Editing a minibinder against a YhcH/YjgK/YiaL family protein

The starting design is a 64-residue minibinder that sits with its second strand against its target, a YhcH/YjgK/YiaL family protein from Spirochaetota. Its first helix lies across the target's strands, and the following loop and second helix reach the surrounding target loops. All structures and binding changes described here are computational predictions, not experimental observations.

Target sequence: MATPLPSMVDGSPDDWGPSRHVDIGCCNTKLQRSENMIVASLSNLSRYRGISKNLDIAFDWLKEGGWRQLPAGKFQIRGDDVFALVQEYVTKEHSECRFEAHRRYIDIQMLFSGKEIIEVAPVDSLNVIEPYKPDIEFFAYPAAGEVHTLTMTAERCAIFFPEDAHRPCMKIGGIAEPVRKLVVKVAL

Starting binder sequence: MLTVPLTMEDPNGNKLRGVHEGKTLREAAEKALEFFRSSHFFSIEYLKKQNPEKIVEEIKRQMQ

Co-folded model of the target and the binder:
């Protein structure tokens, strides 16, 4: 007799009390690793519909593709609730990059061209070095704890929620490179 | 309608480029400042030193 949802994830025969999360055992480790951040290809963003209305608006806008022709600048998608930034810059030394987080907006970041490293850590694991002013807060590099590294290329989207501190704009392999980046800001 | 490219540079030499539209240089400068503030590329301290009048002067300088 299979309980519909609980039994579908019972993959572990271990004697470690699988009944707790065994029904969704794989999901437990996912919750610990991701801290809500999403990394996906542009073509797969639709899998994440339903988190919020404003995120769905952003996903629809991205799917329509008109953004590919936008110049560097700021562009409203839905007033102040959803807007896009197209940025052109050269990647920086790691020492010039800072952990930042946003309290009012989710970031969807994707490159048109170039490559960069973005480091990610949970906000609650970091010490503030510049207090919050809408809508940014800066944090010190952590003395201990996990820092995840994302290599960003044109085929990858990263979605950073308020809990996801990110340290973007880093050069790869010591090589400064021009980057053209899309950032869609999505109000909570 | 004016279409104004502008590159801002911080004291460390880091540069961010934008293109801004306005009926006047002042309007384009205001949109530029909004873009740079929303981009979070530069420090809050550096951005506090900026205002539309300074941006207009920088636009004029870069046009020459």
């Amino acid at each position: 007799m299979a309980t519909p949802l609980p039994s579908m994830v019972d993959g572990s025969p271990d004697d470690w009390g699988p009944s707790r999360h065994v029904d969704i055992g794989c999901c437990n480790t996912k919750l610990q690793r991701s801290e809500n951040m999403i990394v996906a290809s542009l073509s797969n963003l639709s899998r994440y519909r339903g988190i919020s209305k404003n995120l769905d608006i952003a996903f629809d806008w991205l799917k329509e593709g008109g953004w590919r022709q936008l110049p560097a600048g700021k562009f409203q998608i839905r007033g102040d609730d959803v807007f896009a930034l197209v940025q052109e810059y050269v990647t920086k030394e790691h020492s010039e990059c800072r952990f930042e987080a946003h309290r009012r907006y989710i970031d969807i970041q994707m490159l048109f061209s170039g490559k960069e490293i973005i480091e990610v850590a949970p906000v609650d694991s970091l010490n503030v070095i510049e207090p919050y002013k809408p809508d940014i807060e800066f944090f010190a590099y952590p003395a201990a704890g996990e820092v995840h590294t994302l290599t960003m290329t044109a085929e990858r989207c990263a979605i950073f929620f308020p809990e996801d501190a990110h340290r973007p704009c880093m050069k790869i392999g010591g090589i400064a490179e021009p980057v053209r980046k899309l950032v869609v800001k999505v109000a909570l | 309608m004016l279409t104004v490219p502008l590159t801002m540079e911080d004291p460390n030499g880091n540069k961010l480029r934008g293109v801004h539209e306005g009926k006047t240089l002042r309007e384009a400068a205001e949109k530029a400042l909004e873009f740079f503030r929303s981009s979070h590329f530069f420090s809050i301290e550096y951005l506090k030193k900026q205002n539309p009048e300074k941006i207009v002067e920088e636009i004029k300088r870069q046009m020459q």

Along the binder's strand, Arg17 and Val19 make backbone hydrogen bonds with target Glu88 and Ala72, respectively. Binder Phe35 and Phe41 each rest against a patch of target residues. This design is the current lead as the rounds begin.

Round 1 puts proline in place of Ile44, which lies in the binder's second helix against target Lys133, Ile136 and Phe138. The edit is predicted to be beneficial and is kept. Of those partners, proline retains only Phe138, and binder Glu45 now approaches the like-charged target Glu130. These contacts do not explain the gain, though proline may suit the start of a helix.

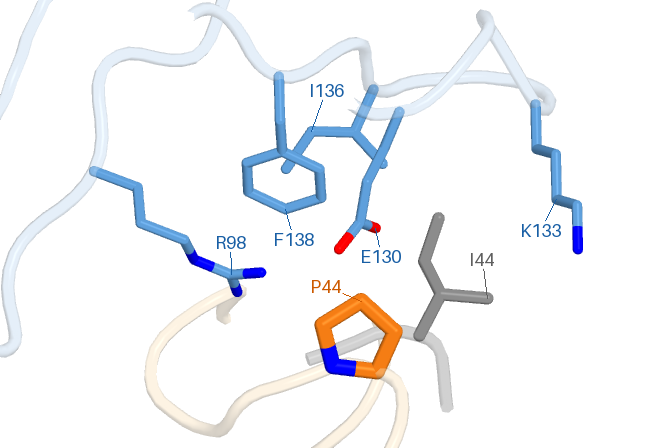
Proline in place of Ile44, with the old side chain gray, the new one orange, and target Arg98, Glu130, Lys133, Ile136 and Phe138 blue. The close-ups each come from a single predicted structure, whose polar contacts are dashed; the text goes by what most predictions agree on, which may be fewer bonds.

Round 2 tries leucine in place of Lys15, a strand residue grazing target Glu88, Tyr89 and Val90, and methionine in place of Glu34, a first-helix residue salt-bridged to target Lys74. The pair is predicted to bind far worse and is dropped. No reliable pose emerges. Losing the salt bridge is a plausible cause, but the edits are not separated.

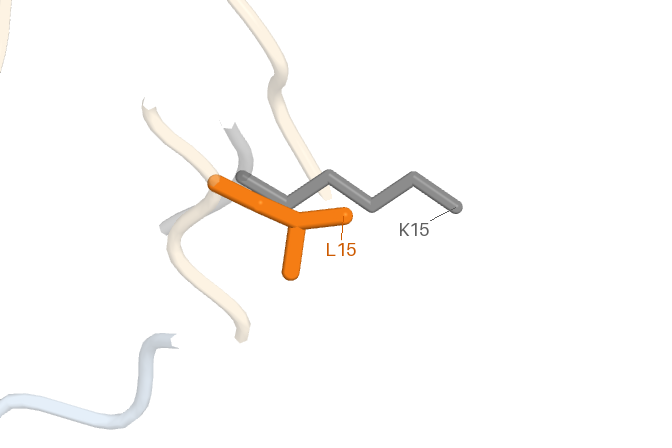
Leucine in place of Lys15, with the variant overlaid on the earlier design's pose.

Round 3 edits the loop between the helices, with serine in place of His40, which rests on target His102 and Ile136, and aspartate in place of Ser43, which brushes target Arg98. The variant is far inferior by the score and is set aside. It cannot be placed with confidence. Serine may be too small to replace the ring, or aspartate may disturb the loop.

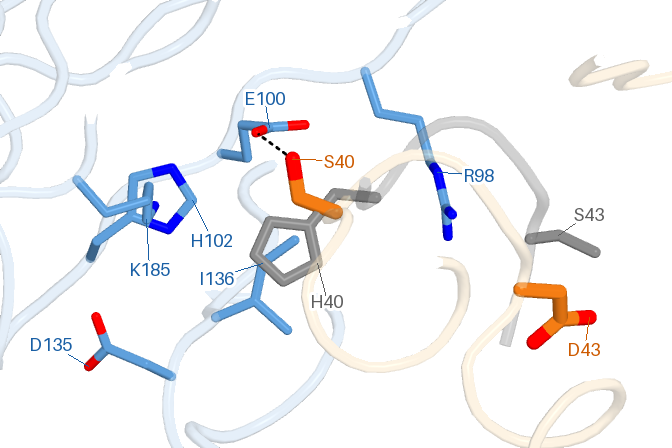
Serine in place of His40 and aspartate in place of Ser43, with target Arg98, Glu100, His102, Asp135, Ile136 and Lys185.

Round 4 brings asparagine in place of Phe36 and methionine in place of Leu47, one in each helix and neither in steady contact with the target. This design is superior by the score and becomes the current lead. The new residues make no lasting contact either, and binder Ser39 loses its backbone hydrogen bond to target Gln87, so the interface leaves the gain unexplained.

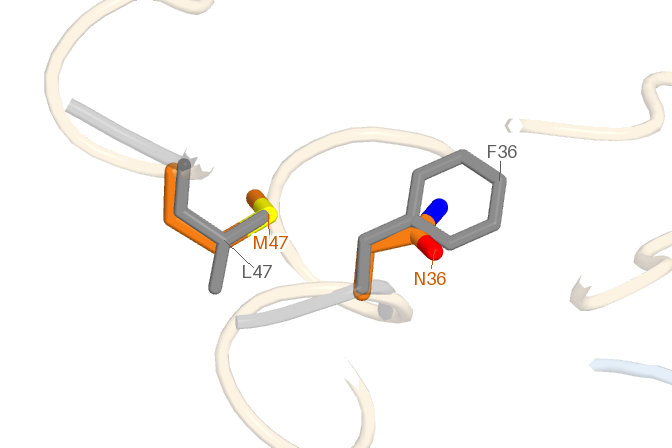
Asparagine in place of Phe36 and methionine in place of Leu47.

Round 5 tests lysine in place of Asn12, a loop residue lying against target Glu96. The edit is predicted to be neutral and is not kept. Lysine touches the same glutamate without forming a salt bridge, while binder Ser38 gains packing against target Lys74. Opposite charges on exposed loops may offer little when water competes for both.

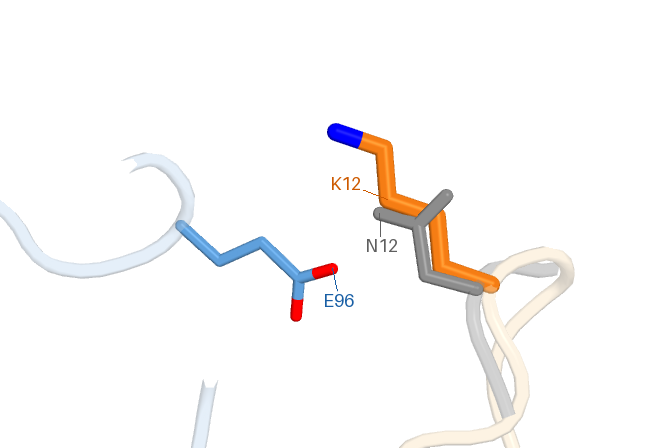
Lysine in place of Asn12, beside target Glu96.

Round 6 combines arginine in place of Asn12, next to target Glu96, with leucine in place of Phe35, whose ring reaches from the first helix over target Gly73, Lys74, Leu85, Val86 and Gln87. The pair is expected to reduce affinity greatly and is discarded. No dependable pose results. Since lysine is tolerated at position 12, losing the broad, flat ring is the likelier cause, though neither edit is tested alone.

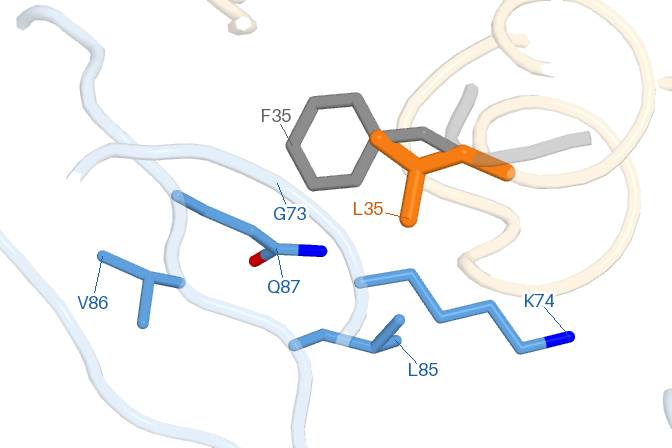
Leucine in place of Phe35, with target Gly73, Lys74, Leu85, Val86 and Gln87.

Round 7 puts asparagine in place of Ser39, which hydrogen-bonds to target Gln87 from the end of the first helix. Predicted binding is far worse, so serine stays. Asparagine touches Gln87 without the bond, and a new hydrogen bond from binder Asn12 to target Glu96 does not compensate. The short hydroxyl probably fits a spacing that the longer amide cannot.

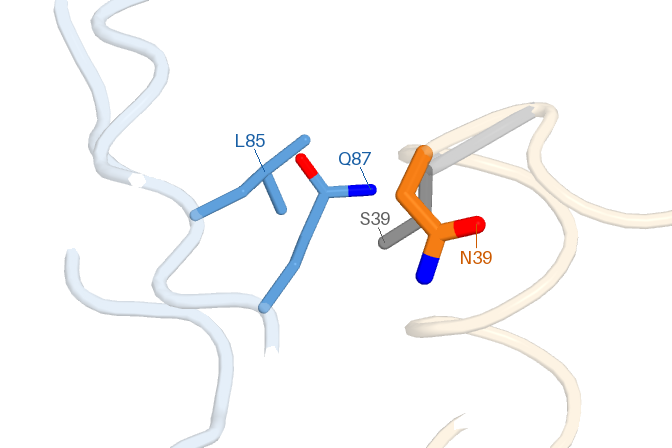
Asparagine in place of Ser39, with target Leu85 and Gln87.

Round 8 pairs lysine in place of Asn12, beside target Glu96, with methionine in place of His40, which in the current lead leans on target Ile136. The combination is predicted to be strongly deleterious and is dropped. Lysine still meets Glu96, methionine reaches target Asp135 and Ile136, and binder Ser39 regains its backbone bond to target Gln87. Lysine alone is neutral, which implicates methionine: a flexible, nonpolar chain may be a poor substitute for a polar ring beside an acidic residue.

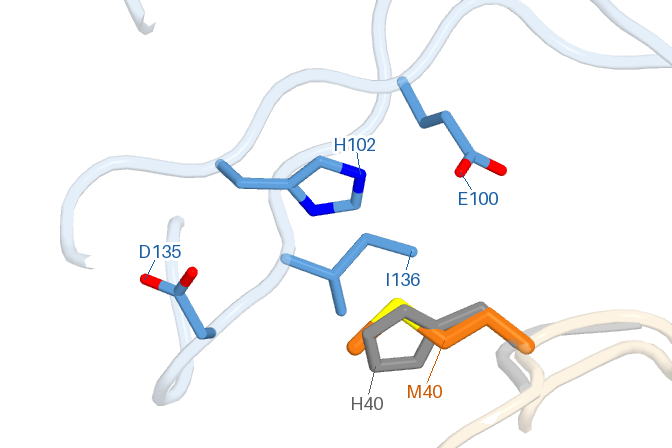
Methionine in place of His40, with target Glu100, His102, Asp135 and Ile136.

Round 9 tries arginine in place of Lys15, at the fringe of target Glu88, Tyr89 and Val90, and alanine in place of Ser39, the partner of target Gln87. The variant is inferior by the score, and the current lead stands. Arginine remains peripheral, while alanine only skims target Leu85 and Gln87. The missing hydrogen bond would fit round 7, although arginine may contribute.

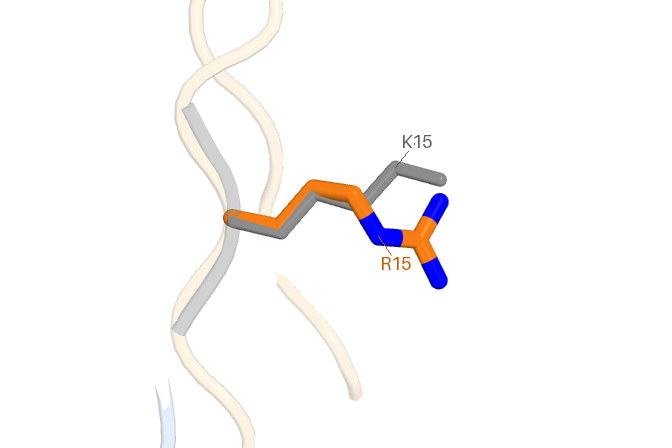
Arginine in place of Lys15 on the binder.

Round 10 introduces methionine in place of Arg17, which holds target Glu88 through both backbone pairing and a salt bridge, and valine in place of Pro44, which contacts target Phe138. A large reduction in affinity is expected, and neither edit is kept. Methionine preserves the backbone bond and lies against Glu88, and valine still meets Phe138. The lost charge pair, the lost rigidity of proline, or both could be responsible.

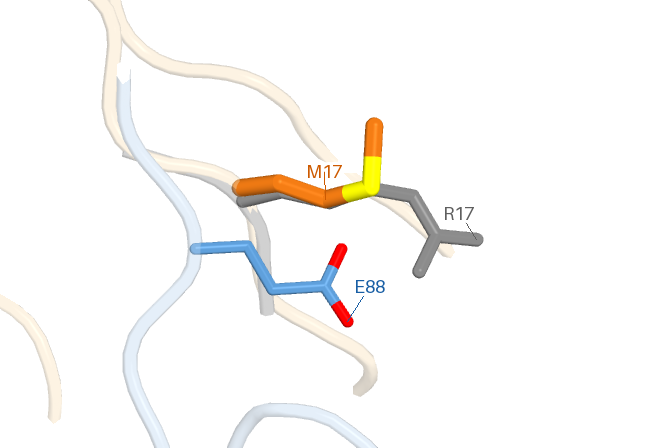
Methionine in place of Arg17, beside target Glu88.

Round 11 uses methionine in place of Val19 and leucine in place of Phe41. The strand valine touches target Pro71 and pairs with Ala72; the loop phenylalanine nestles against target Tyr89, Lys92 and Cys169, with a backbone hydrogen bond to Lys92. The design is predicted to bind much worse and is set aside. Its placement is uncertain. Leucine may underfill the aromatic site, or methionine may support the strand less well than valine.

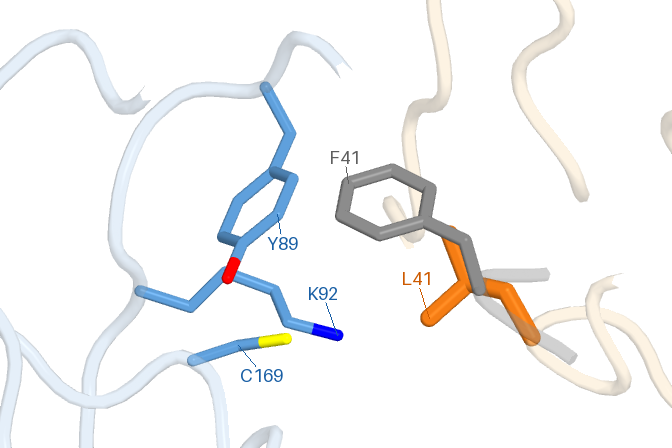
Leucine in place of Phe41, with target Tyr89, Lys92 and Cys169.

Round 12 edits the strand, with histidine in place of Asn14, which touches target Lys92 and hydrogen-bonds to target Glu96, and tyrosine in place of Gly18, which just reaches target Ala72. By the score the pair is far inferior, and it is dropped. With no trustworthy pose, crowding by tyrosine and loss of the asparagine's bond both remain possible reasons.

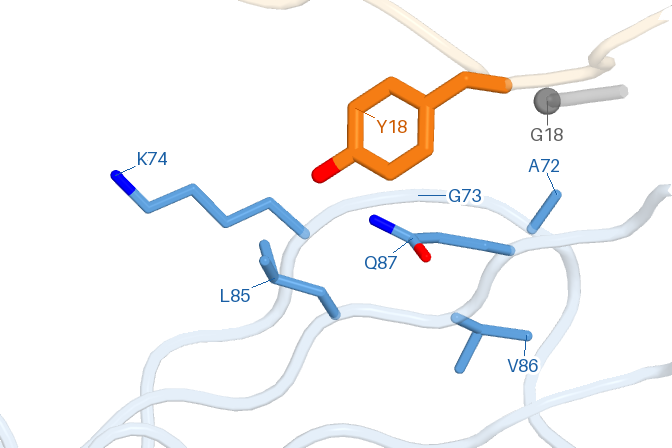
Tyrosine in place of Gly18, with target Ala72, Gly73, Lys74, Leu85, Val86 and Gln87.

Round 13 edits the first helix, with valine in place of Ala28, which has no steady target contact, and glutamate in place of Ser38, which hydrogen-bonds to target Lys74 and touches target Leu85. The pair is expected to enhance affinity and is carried forward. Glutamate forms a salt bridge with Lys74 and lies along target Lys74, Phe83 and Leu85. Binder Glu34 stops packing against that lysine but keeps its salt bridge, and binder Ser39 recovers its backbone bond to target Gln87. Glutamate's charge and reach offer a likely explanation, but valine, still outside the interface, could help through the fold.

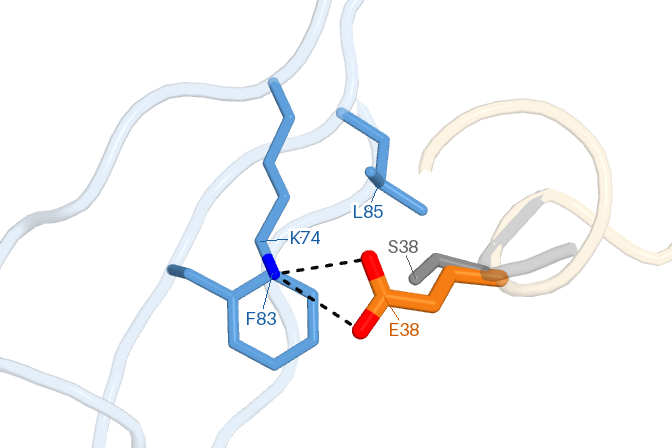
Glutamate in place of Ser38, with target Lys74, Phe83 and Leu85.

Round 14 tests isoleucine in place of Leu16, a strand residue resting on target Gln87 and Tyr89. The edit is predicted to be deleterious, so leucine remains. Isoleucine keeps both partners, but binder Ser39 loses its backbone bond to Gln87, binder His40 loses target His102, and binder Asp10 nears the like-charged target Glu96. Branching closer to the backbone may unsettle the surrounding fit.

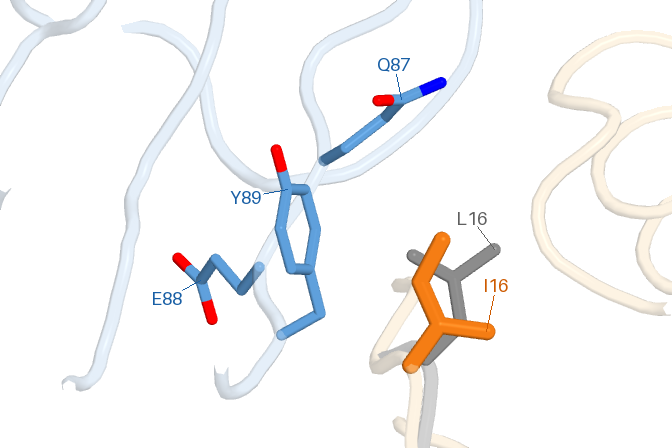
Isoleucine in place of Leu16, with target Gln87, Glu88 and Tyr89.

Round 15 puts tryptophan in place of Gly18, the strand residue in slight contact with target Ala72. The variant is predicted to bind far worse and is discarded. Tryptophan lies on target Gly73 and Lys74, and the binder shifts. Its Lys15 now pairs with target Val90, but its Val19 loses the backbone bond to target Ala72, its Leu16 leaves target Gln87, and its Glu34 loses the salt bridge. Binder Asp10 again nears target Glu96. There seems to be no room for a large ring here, which also fits round 12.

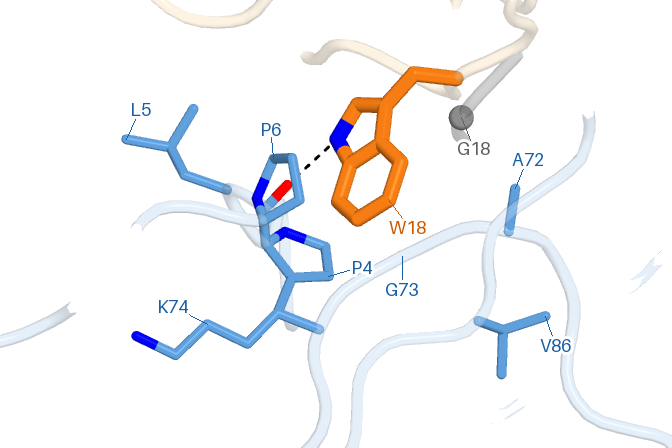
Tryptophan in place of Gly18, with target residues including Ala72, Gly73, Lys74 and Val86.

The best design overall comes from round 13 and is far superior to the start by the score, with a confidently predicted interface. It carries Val28, Asn36, Glu38, Pro44 and Met47.

Final binder sequence: MLTVPLTMEDPNGNKLRGVHEGKTLREVAEKALEFNRESHFFSPEYMKKQNPEKIVEEIKRQMQ

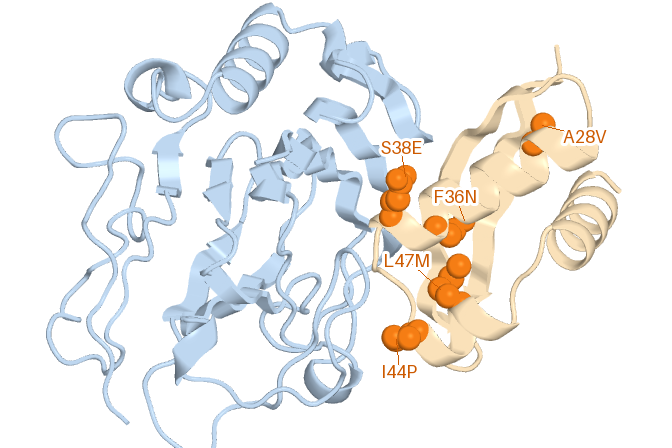
The whole final complex, with the target pale blue, the binder pale orange, and side chains that differ from the start as orange spheres.

For this target, the predictions favor a binder strand that pairs with target Glu88 and Ala72, with leucine at position 16 and glycine at 18. They also favor a small hydrogen-bonding serine at 39 for target Gln87, histidine at 40 near target His102 and Ile136, and proline at 44 against target Phe138. Paired edits suggest, less firmly, aromatic rings at binder positions 35 and 41, glutamates at 34 and 38 around target Lys74, and arginine at 17 opposite target Glu88. The predictions argue against bulky rings at 18, isoleucine at 16, and edits that give up the serine's hydrogen bond, the interface rings or the salt bridges.